# Side-chain replacements in an antibody Fv against a bacterial HTH cro/C1-type domain-containing protein

The target was a bacterial HTH cro/C1-type domain-containing protein: MALLITPAKAQEKLAKNLRLKRLDIDLTQKGLSERSGVPLPTLRKFEQKGTISLESFLKLLRVLGGLEDILQTLEPSQTEFSSIDDVLDAGKTPPRKRGRRQ

The starting Fv, with its heavy chain (HC) and light chain (LC) each numbered sequentially: VH: EVQLVESGAEVKKPGSSVKVSCKASGGTFGGPTYSWVRQAPGQGLEWMGRIIPIWDFTRYAQKFQGRVTITADESTSTAYMELSSLRSEDTAVYYCARWDDDSDDVDGFYWGQGTTVTVSS VL: QSALTQPASVSGSLGQSVTISCTGTSSEVKNLPSLSWYQQHPGKAPNLMIYDSTRASGVSNRFSGSKSGNTASLTISGLQAEDEADYYCSSLASNGERVFGGGTKLTVL

Here is the predicted structure of the unmutated complex.
């Protein structure tokens, strides 16, 4: 049985993973604070408790990497629209925009 | 106060292995990083690899990939470096180094006294 | 052929200043991340002098570091006889390995 991760557990994992990224490049907490613009007390609280604002978290990612990956991971997929047609099958096809415009 | 004490000097034959220990006293063992750096006679410093013990996370220099294994034992507060398939070129002083990643202070960087490993037939 | 290039030797007179350079010479070491400087006297373990721009505890303010682009400098002012040693720069490579420069022997005249 797969366990669903809670938001609190996800925060702990993110804090651990970013601390590991920081240590893997031999970067002090002070060094990361200076490069990211995240205040040192905020960084320490994040590494200890996993709590941080979204803005500060993104600032850390900009230094440690992964910012673009997170943005790409959350983009909508074209494959999901194909699956929606299957779910709405009941003999009906909802109206669709055939948008090819950017 | 943190101290790093390495195991004693060793004389090894080509083709054998050596395992150097680095016992940490003082402070917390598992949070810091532990690195291994060697220095051949009359030569410069050469990084071999690093472990972060609380996550058992290692990184090795490509030059030593496949011959080096770095481990840690929290119950004895000891880091280890094992180098296999020894050659005469592996004759060197082997240092362990520890870095406490405390952001307010760079006095958290420590070196062991070095272990001389001589590889001869 | 290290990815970090240092002069093999530099010299200076007592009381003067000397600068030791460290230049990243490969694409693997760009902008000298996690730059550090070590002093080593004969027969002794190296000692951390500077990490990035911060002096290690107990290191005299005669030692200062700077960097610009791919080049870092260790400046030692008010040279003393005890400063005669080998000096190594170190930086992180893009593959996560730490690299050392070839070392610089400082002679105090």
């Amino acid at each position: 049985m797969a366990l669903l991760i809670t938001p609190a557990k996800a925060q702990e994992k993110l804090a651990k993973n970013l601390r590991l990224k920081r240590l893997d490049i031999d970067l002090t907490q002070k060094g990361l604070s200076e490069r990211s613009g995240v205040p040192l007390p905020t960084l320490r609280k994040f590494e200890q408790k996993g709590t941080i604002s979204l803005e500060s978290f993104l600032k850390l990612l900009r230094v440690l990497g992964g910012l673009e990956d997170i943005l790409q991971t959350l983009e909508p997929s074209q494959t999901e629209f194909s699956s929606i047609d299957d779910v709405l099958d009941a003999g009906k096809t909802p109206p669709r925009k055939r948008g090819r415009r950017q | 106060e943190v101290q790093l004490v390495e195991s004693g000097a060793e004389v090894k034959k080509p083709g054998s292995s050596v395992k150097v220990s680095c016992k940490a006293s003082g402070g917390t063992f598992g949070g810091p990083t532990y690195s291994w750096v060697r220095q051949a006679p009359g030569q410069g410093l050469e990084w071999m690899g690093r472990i972060i013990p609380i996550w058992d996370f290692t990184r090795y220099a490509q030059k030593f990939q496949g011959r080096v294994t770095i481990t840690a034992d929290e119950s004895t507060s000891t880091a280890y470096m094992e180098l296999s398939s020894l050659r005469s070129e592996d004759t060197a002083v082997y240092y362990c180094a520890r870095w406490d990643d405390d952001s307010d202070d760079v006095d958290g960087f420590y070196w062991g006294q070095g272990t001389t490993v001589t590889v001869s037939s | 052929q290290s990815a970090l290039t240092q002069p093999a030797s530099v010299s200076g007179s007592l009381g003067q200043s000397v600068t030791i350079s460290c230049t990243g010479t490969s694409s693997e070491v760009k902008n000298l991340p996690s730059l550090s400087w070590y002093q080593q006297h004969p027969g002794k373990a190296p000692n951390l002098m500077i990490y990035d721009s911060t002096r290690a505890s107990g290191v005299s303010n005669r030692f200062s570091g700077s960097k610009s682009g791919n080049t870092a400098s260790l400046t030692i002012s008010g040279l003393q006889a005890e400063d005669e040693a080998d000096y190594y720069c170190s930086s992180l490579a893009s593959n996560g390995e730490r690299v050392f420069g070839g070392g610089t022997k400082l002679t105090v005249l």

All structures and binding outcomes here were computed, and none was tested by experiment.

## Design 1: HC Ser103Asn

With HC Ser103Asn, the predicted affinity stayed close to that of the starting Fv, which served as the reference. This CDR-H3 serine only grazed the target's Arg44, and asparagine found no steady partner. Little was lost or gained, and serine stayed.

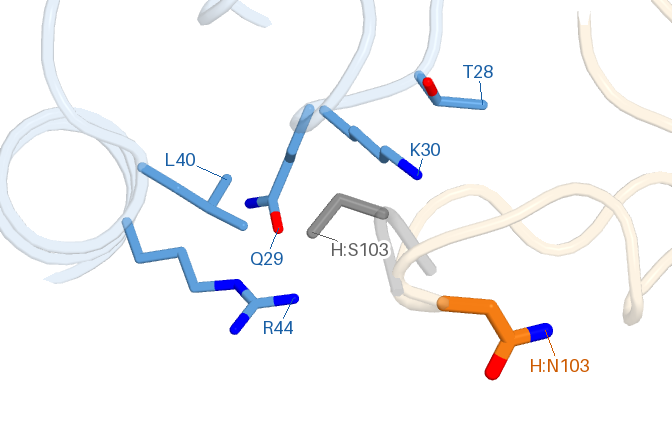
HC Ser103Asn, with the old side chain in gray, the new one in orange, and target residues including Lys30 and Arg44 in blue. Each close-up shows one of several predicted models, with close polar atoms joined by dashes; a bond that most other predictions lack is treated as absent in the text.

## Design 2: HC Ser103Gly

Modelled binding after HC Ser103Gly was on par with that of the reference. Glycine made only glancing contact with the target's Gln29, Lys30, Leu40 and Arg44. The serine side chain apparently contributed little in this setting, but removing it offered no advantage, so it was retained.

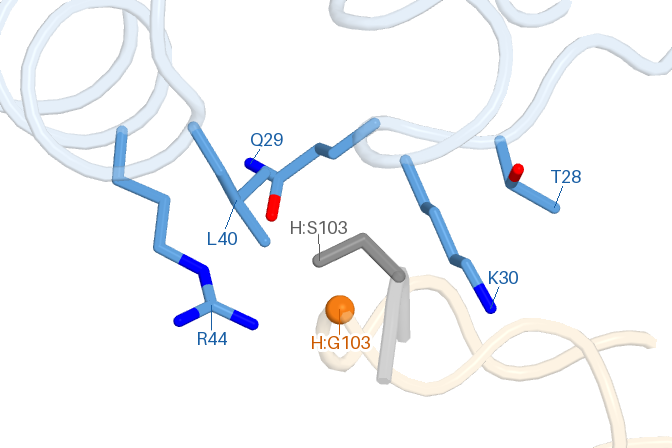
HC Ser103Gly beside target Gln29, Lys30, Leu40 and Arg44.

## Design 3: LC Gly96Tyr

Carrying LC Gly96Tyr, the Fv was expected to attach about as firmly as before. The CDR-L3 glycine had no lasting contact with the target, whereas tyrosine rested against target Asp24. An aromatic ring may simply have had little to offer a carboxylate, and the replacement was set aside.

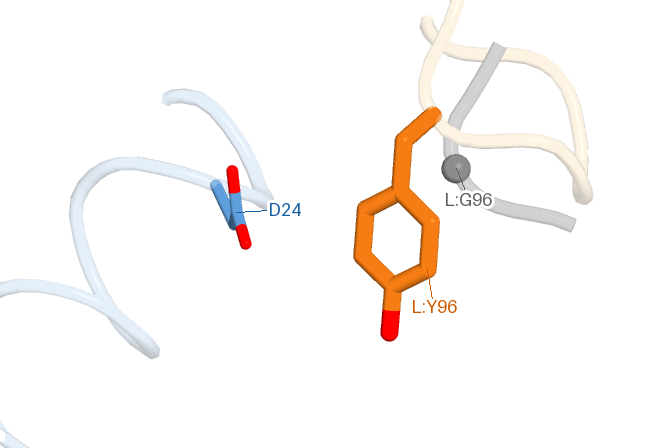
LC Gly96Tyr next to target Asp24.

## Design 4: LC Asp52His

The Fv bearing LC Asp52His was predicted to stick less well than the reference. In CDR-L2, aspartate had formed a salt bridge with the target's Arg35. Histidine lay against Arg35 and nearby Leu27 but supplied no negative charge, and HC Phe57 also lost contact with target Asp24. The missing salt bridge was the likeliest cost, and aspartate was kept.

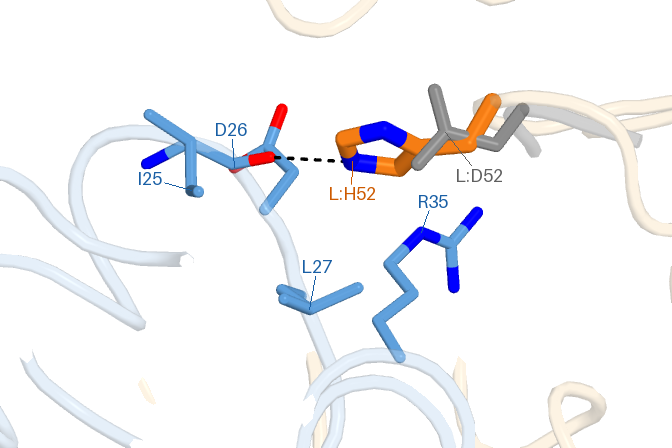
LC Asp52His near target Leu27 and Arg35, with the old binder laid onto the new pose.

## Design 5: LC Ser34Asp

Swapping in LC Ser34Asp left a far weaker predicted binder. The CDR-L1 serine had hydrogen-bonded to the backbone of target Ile25. With aspartate, the complex could not be modelled reliably, so any explanation is tentative. A carboxylate cannot donate a hydrogen bond as a hydroxyl can, and it may also have been repelled by target Asp26. Serine remained.

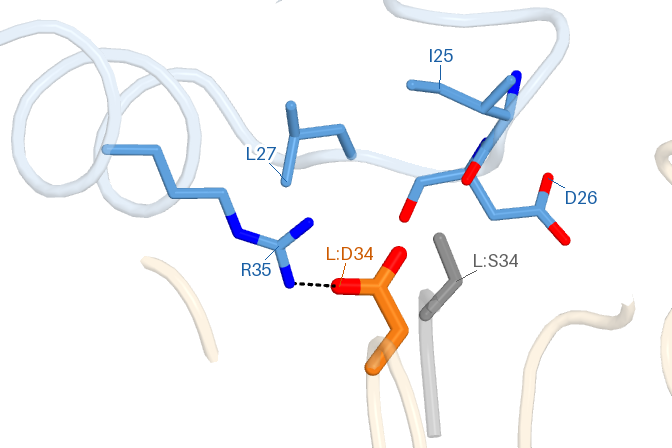
LC Ser34Asp with target Ile25, Asp26, Leu27 and Arg35.

## Design 6: HC Trp99Ser

Relative to the reference, HC Trp99Ser was computed to disfavor complex formation. The broad CDR-H3 tryptophan had lain across the target's Leu23, Asp26, Leu27 and Thr28. The serine variant gave no dependable binding geometry, leaving it unclear whether lost packing or something about serine itself was responsible. It was not carried forward.

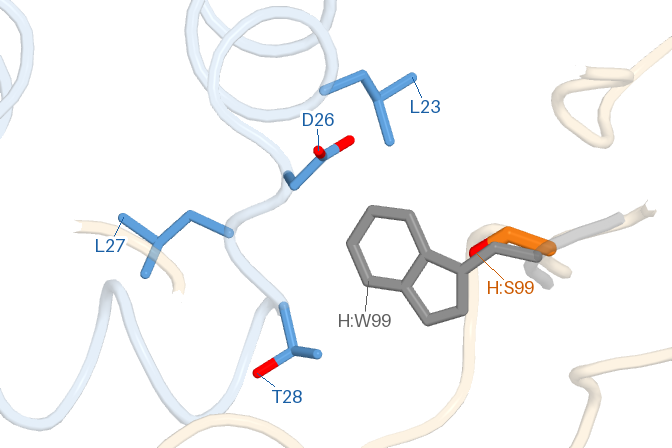
HC Trp99Ser with target Leu23, Asp26, Leu27 and Thr28.

## Design 7: LC Leu92Tyr

When LC Leu92Tyr was made, the predicted affinity fell. Leucine in CDR-L3 had made a hydrophobic contact with target Ile25, while the tyrosine variant could not be placed on the target with any certainty. Its longer, rigid, polar-tipped side chain may have fitted the space poorly. The reference was unchanged.

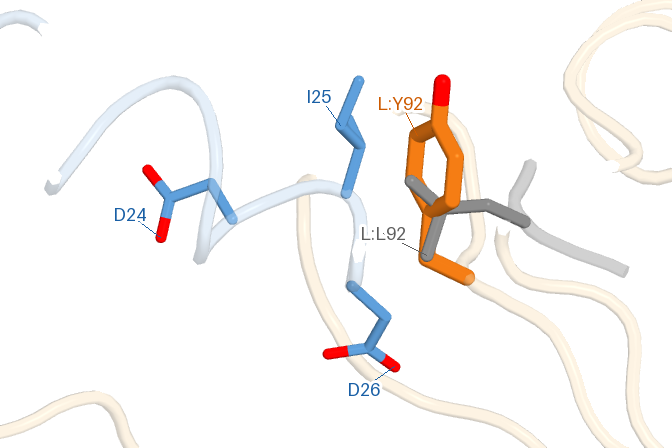
LC Leu92Tyr beside target Asp24, Ile25 and Asp26.

## Design 8: LC Pro33Phe and LC Gly96Asn

After LC Pro33Phe and LC Gly96Asn together, modelled binding was better than that of the reference. Neither original residue had engaged the target consistently. Phenylalanine in CDR-L1 now leaned on the target's Ile25 and Arg35, and asparagine in CDR-L3 sat against target Asp24 and hydrogen-bonded to it. Target Asp26 also gained a backbone hydrogen bond with LC Ser34 and packing from LC Arg98.

Both replacements made chemical sense: an aromatic ring can cover aliphatic and arginine side chains, and an amide can donate a hydrogen bond to a carboxylate. Because they arrived together, neither could be credited alone. This design became the reference.

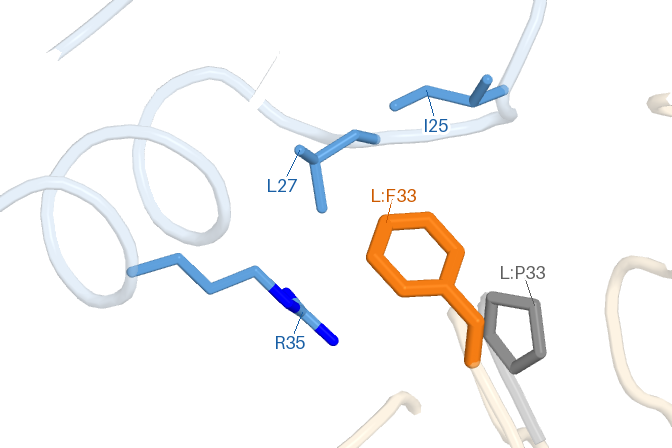
LC Pro33Phe with target Ile25, Leu27 and Arg35.

## Design 9: LC Leu92Ile

With LC Leu92Ile added, the Fv was expected to attach more firmly. Isoleucine preserved the contact with target Ile25 and also reached Asp26. Target Ile25 additionally picked up a backbone hydrogen bond with LC Ser34 and contact with LC Asn96.

Leucine and isoleucine are the same size but branch at different carbons. Taken with the tyrosine result, this suggested a site that rewarded aliphatic shape over added bulk. The design became the new reference.

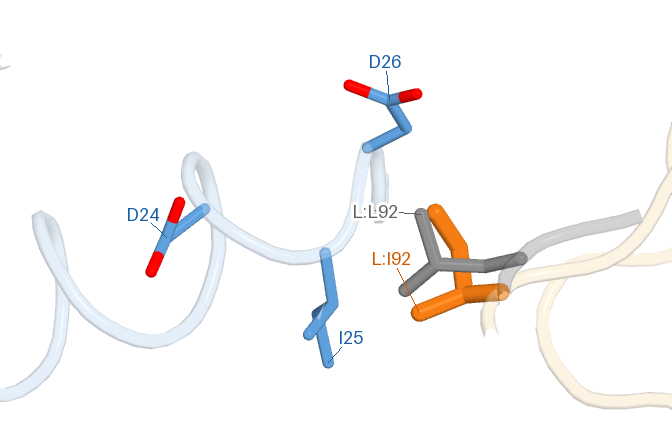
LC Leu92Ile beside target Asp24, Ile25 and Asp26.

## Design 10: HC Arg50Trp

In the predictions, the Fv bearing HC Arg50Trp stuck far worse than the reference. This CDR-H2 arginine had formed salt bridges with both Asp24 and Asp26 of the target and hydrogen-bonded to the Asp24 backbone. Tryptophan offered only packing, against target Leu23 and Asp24.

Among other shifts, LC Thr54 lost its hydrogen bond to target Lys30, while the HC Gly31 backbone gained one to target Arg19. Removing a positive charge shared by two aspartates probably outweighed any gain, and arginine stayed.

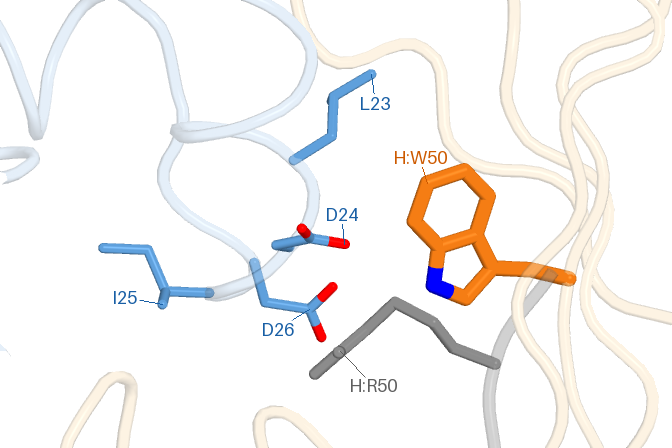
HC Arg50Trp with target Leu23, Asp24, Ile25 and Asp26.

## Design 11: HC Trp99Gly

Introducing HC Trp99Gly left a roughly equally good predicted binder. Glycine gave up tryptophan's contacts with the target's Leu23, Asp26, Leu27 and Thr28, while HC Phe109 came into contact with Asp26.

That contact may have compensated, or the improved light chain may have made the ring dispensable. Serine had been tried on an earlier reference, and the contacts did not settle why the two small residues fared differently. Tryptophan was retained.

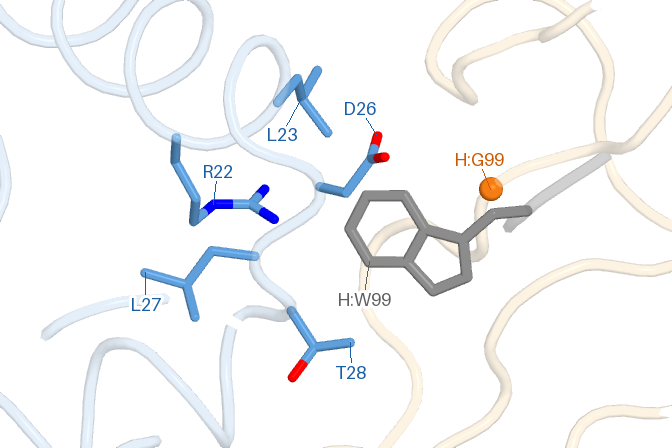
HC Trp99Gly with target Arg22, Leu23, Asp26, Leu27 and Thr28.

## Design 12: HC Arg59Phe

Compared with the reference, HC Arg59Phe was predicted to disfavor the complex strongly. The CDR-H2 arginine had lain against target Asp24 and formed a salt bridge with it, whereas phenylalanine hardly reached it. As at HC position 50, a neutral ring seemed a poor substitute for a positive charge facing this acidic patch. The replacement was dropped.

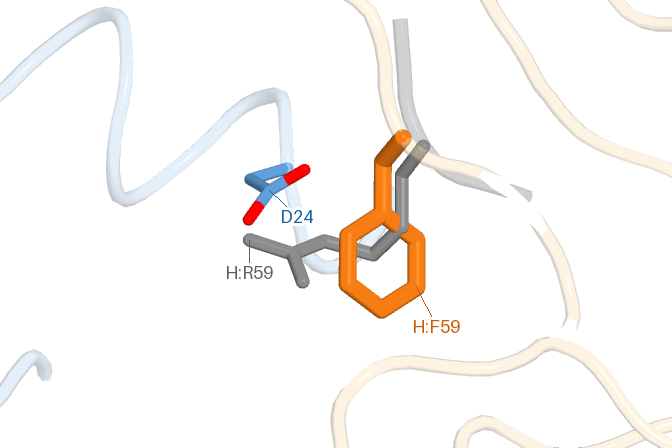
HC Arg59Phe next to target Asp24.

## Design 13: HC Trp55Phe

With HC Trp55Phe, the computed affinity climbed. The smaller CDR-H2 ring covered the same helical target residues as tryptophan: Lys16, Arg19 and Leu20. Elsewhere, HC Ser103 gained a hydrogen bond to target Arg44. Phenylalanine may have let the Fv settle more comfortably, though the unchanged local partners did not explain the gain. This design took over as the reference.

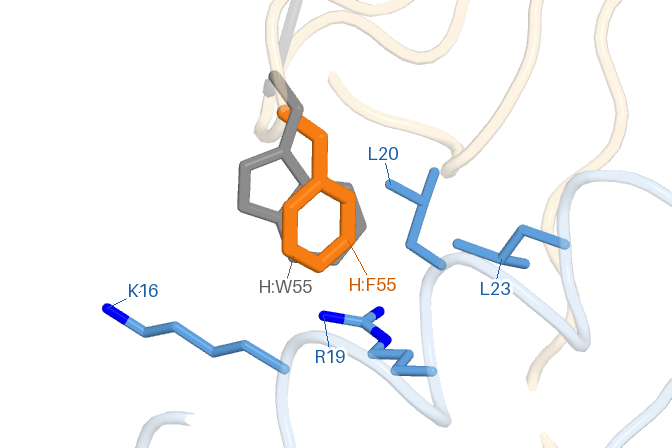
HC Trp55Phe with target Lys16, Arg19, Leu20 and Leu23.

## Design 14: LC Phe33Tyr

Predicted binding after LC Phe33Tyr was about level with that of the reference. Phenylalanine had contacted the target's Ile25, Leu27 and Arg35, but tyrosine only brushed Arg35. The hydrogen bonds from HC Ser103 and LC Thr54 disappeared, as did the contact between LC Tyr51 and target Thr28.

In return, HC Phe55 reached target Leu23 and the HC Asp102 backbone hydrogen-bonded to target Arg44. These shifts may have offset one another, and phenylalanine stayed.

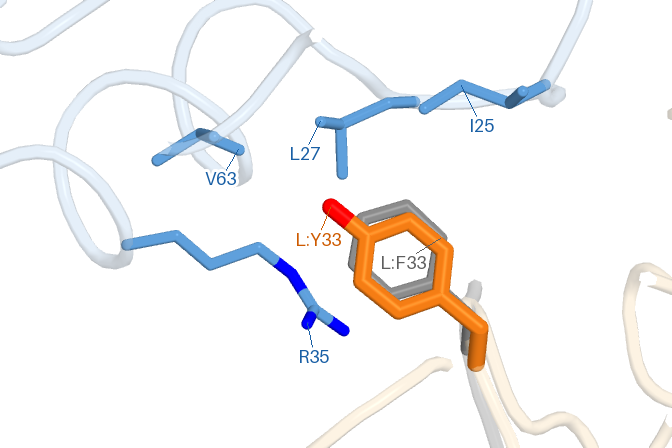
LC Phe33Tyr with target Ile25, Leu27, Arg35 and Val63.

## Design 15: HC Ile52Phe

Carrying HC Ile52Phe, the Fv was expected to hold the target far less firmly. The CDR-H2 isoleucine had nestled against target Leu23 and Asp24, and phenylalanine touched both of these plus Leu20. However, HC Phe57 lost contact with Asp24, and the hydrogen bonds from HC Ser103 to target Arg44 and from LC Thr54 to target Lys30 were gone. The larger ring plausibly nudged the whole Fv out of position, and it was not kept.

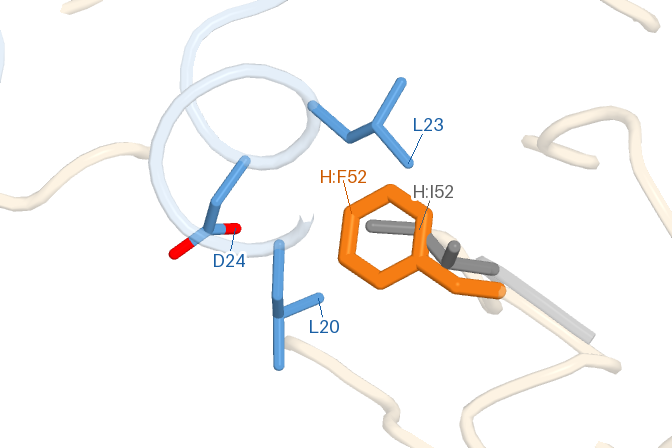
HC Ile52Phe with target Leu20, Leu23 and Asp24.

## The final design

Design 13 was the best overall, with far better predicted binding than the starting Fv. It combined HC Trp55Phe with LC Pro33Phe, LC Leu92Ile and LC Gly96Asn.

Its sequence was: VH: EVQLVESGAEVKKPGSSVKVSCKASGGTFGGPTYSWVRQAPGQGLEWMGRIIPIFDFTRYAQKFQGRVTITADESTSTAYMELSSLRSEDTAVYYCARWDDDSDDVDGFYWGQGTTVTVSS VL: QSALTQPASVSGSLGQSVTISCTGTSSEVKNLFSLSWYQQHPGKAPNLMIYDSTRASGVSNRFSGSKSGNTASLTISGLQAEDEADYYCSSIASNNERVFGGGTKLTVL

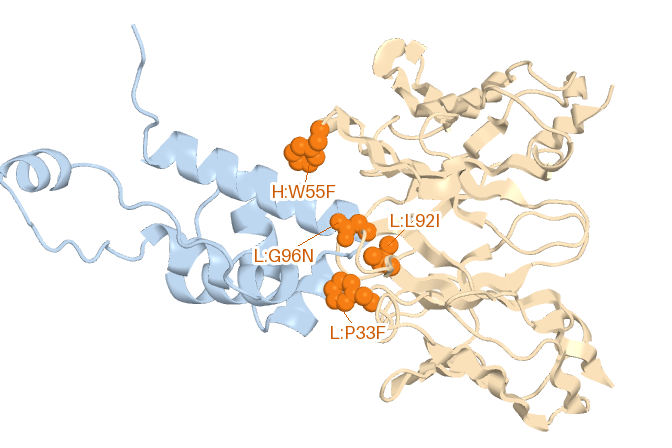
The final complex, with the target in pale blue, the Fv in pale orange, and side chains that differ from the start as orange spheres.

## What this target wants from a binder

The predictions favored an interface centered on the target's Leu23 to Thr28, where a helix runs into a loop. Its Asp24 and Asp26 were best met by positive charges, with HC Arg50 bridging both and HC Arg59 pairing with Asp24. LC Arg98 also paired with Asp26, though it was never varied. The models further preferred a small hydroxyl at LC 34 for the target backbone and an aspartate at LC 52 opposite target Arg35.

Around these polar contacts, the predictions favored nonpolar side chains of the appropriate size: isoleucine at HC 52 and LC 92, and phenylalanine at HC 55. An aromatic ring at LC 33 and asparagine at LC 96 helped as a pair. HC 103 tolerated both replacements tried, and the evidence for a large ring at HC 99 was mixed.

The changes to avoid were trading salt bridges for neutral rings, putting an acid at LC 34, and fitting aromatic bulk into HC 52 or LC 92. Touching more of the target did not by itself improve predicted binding.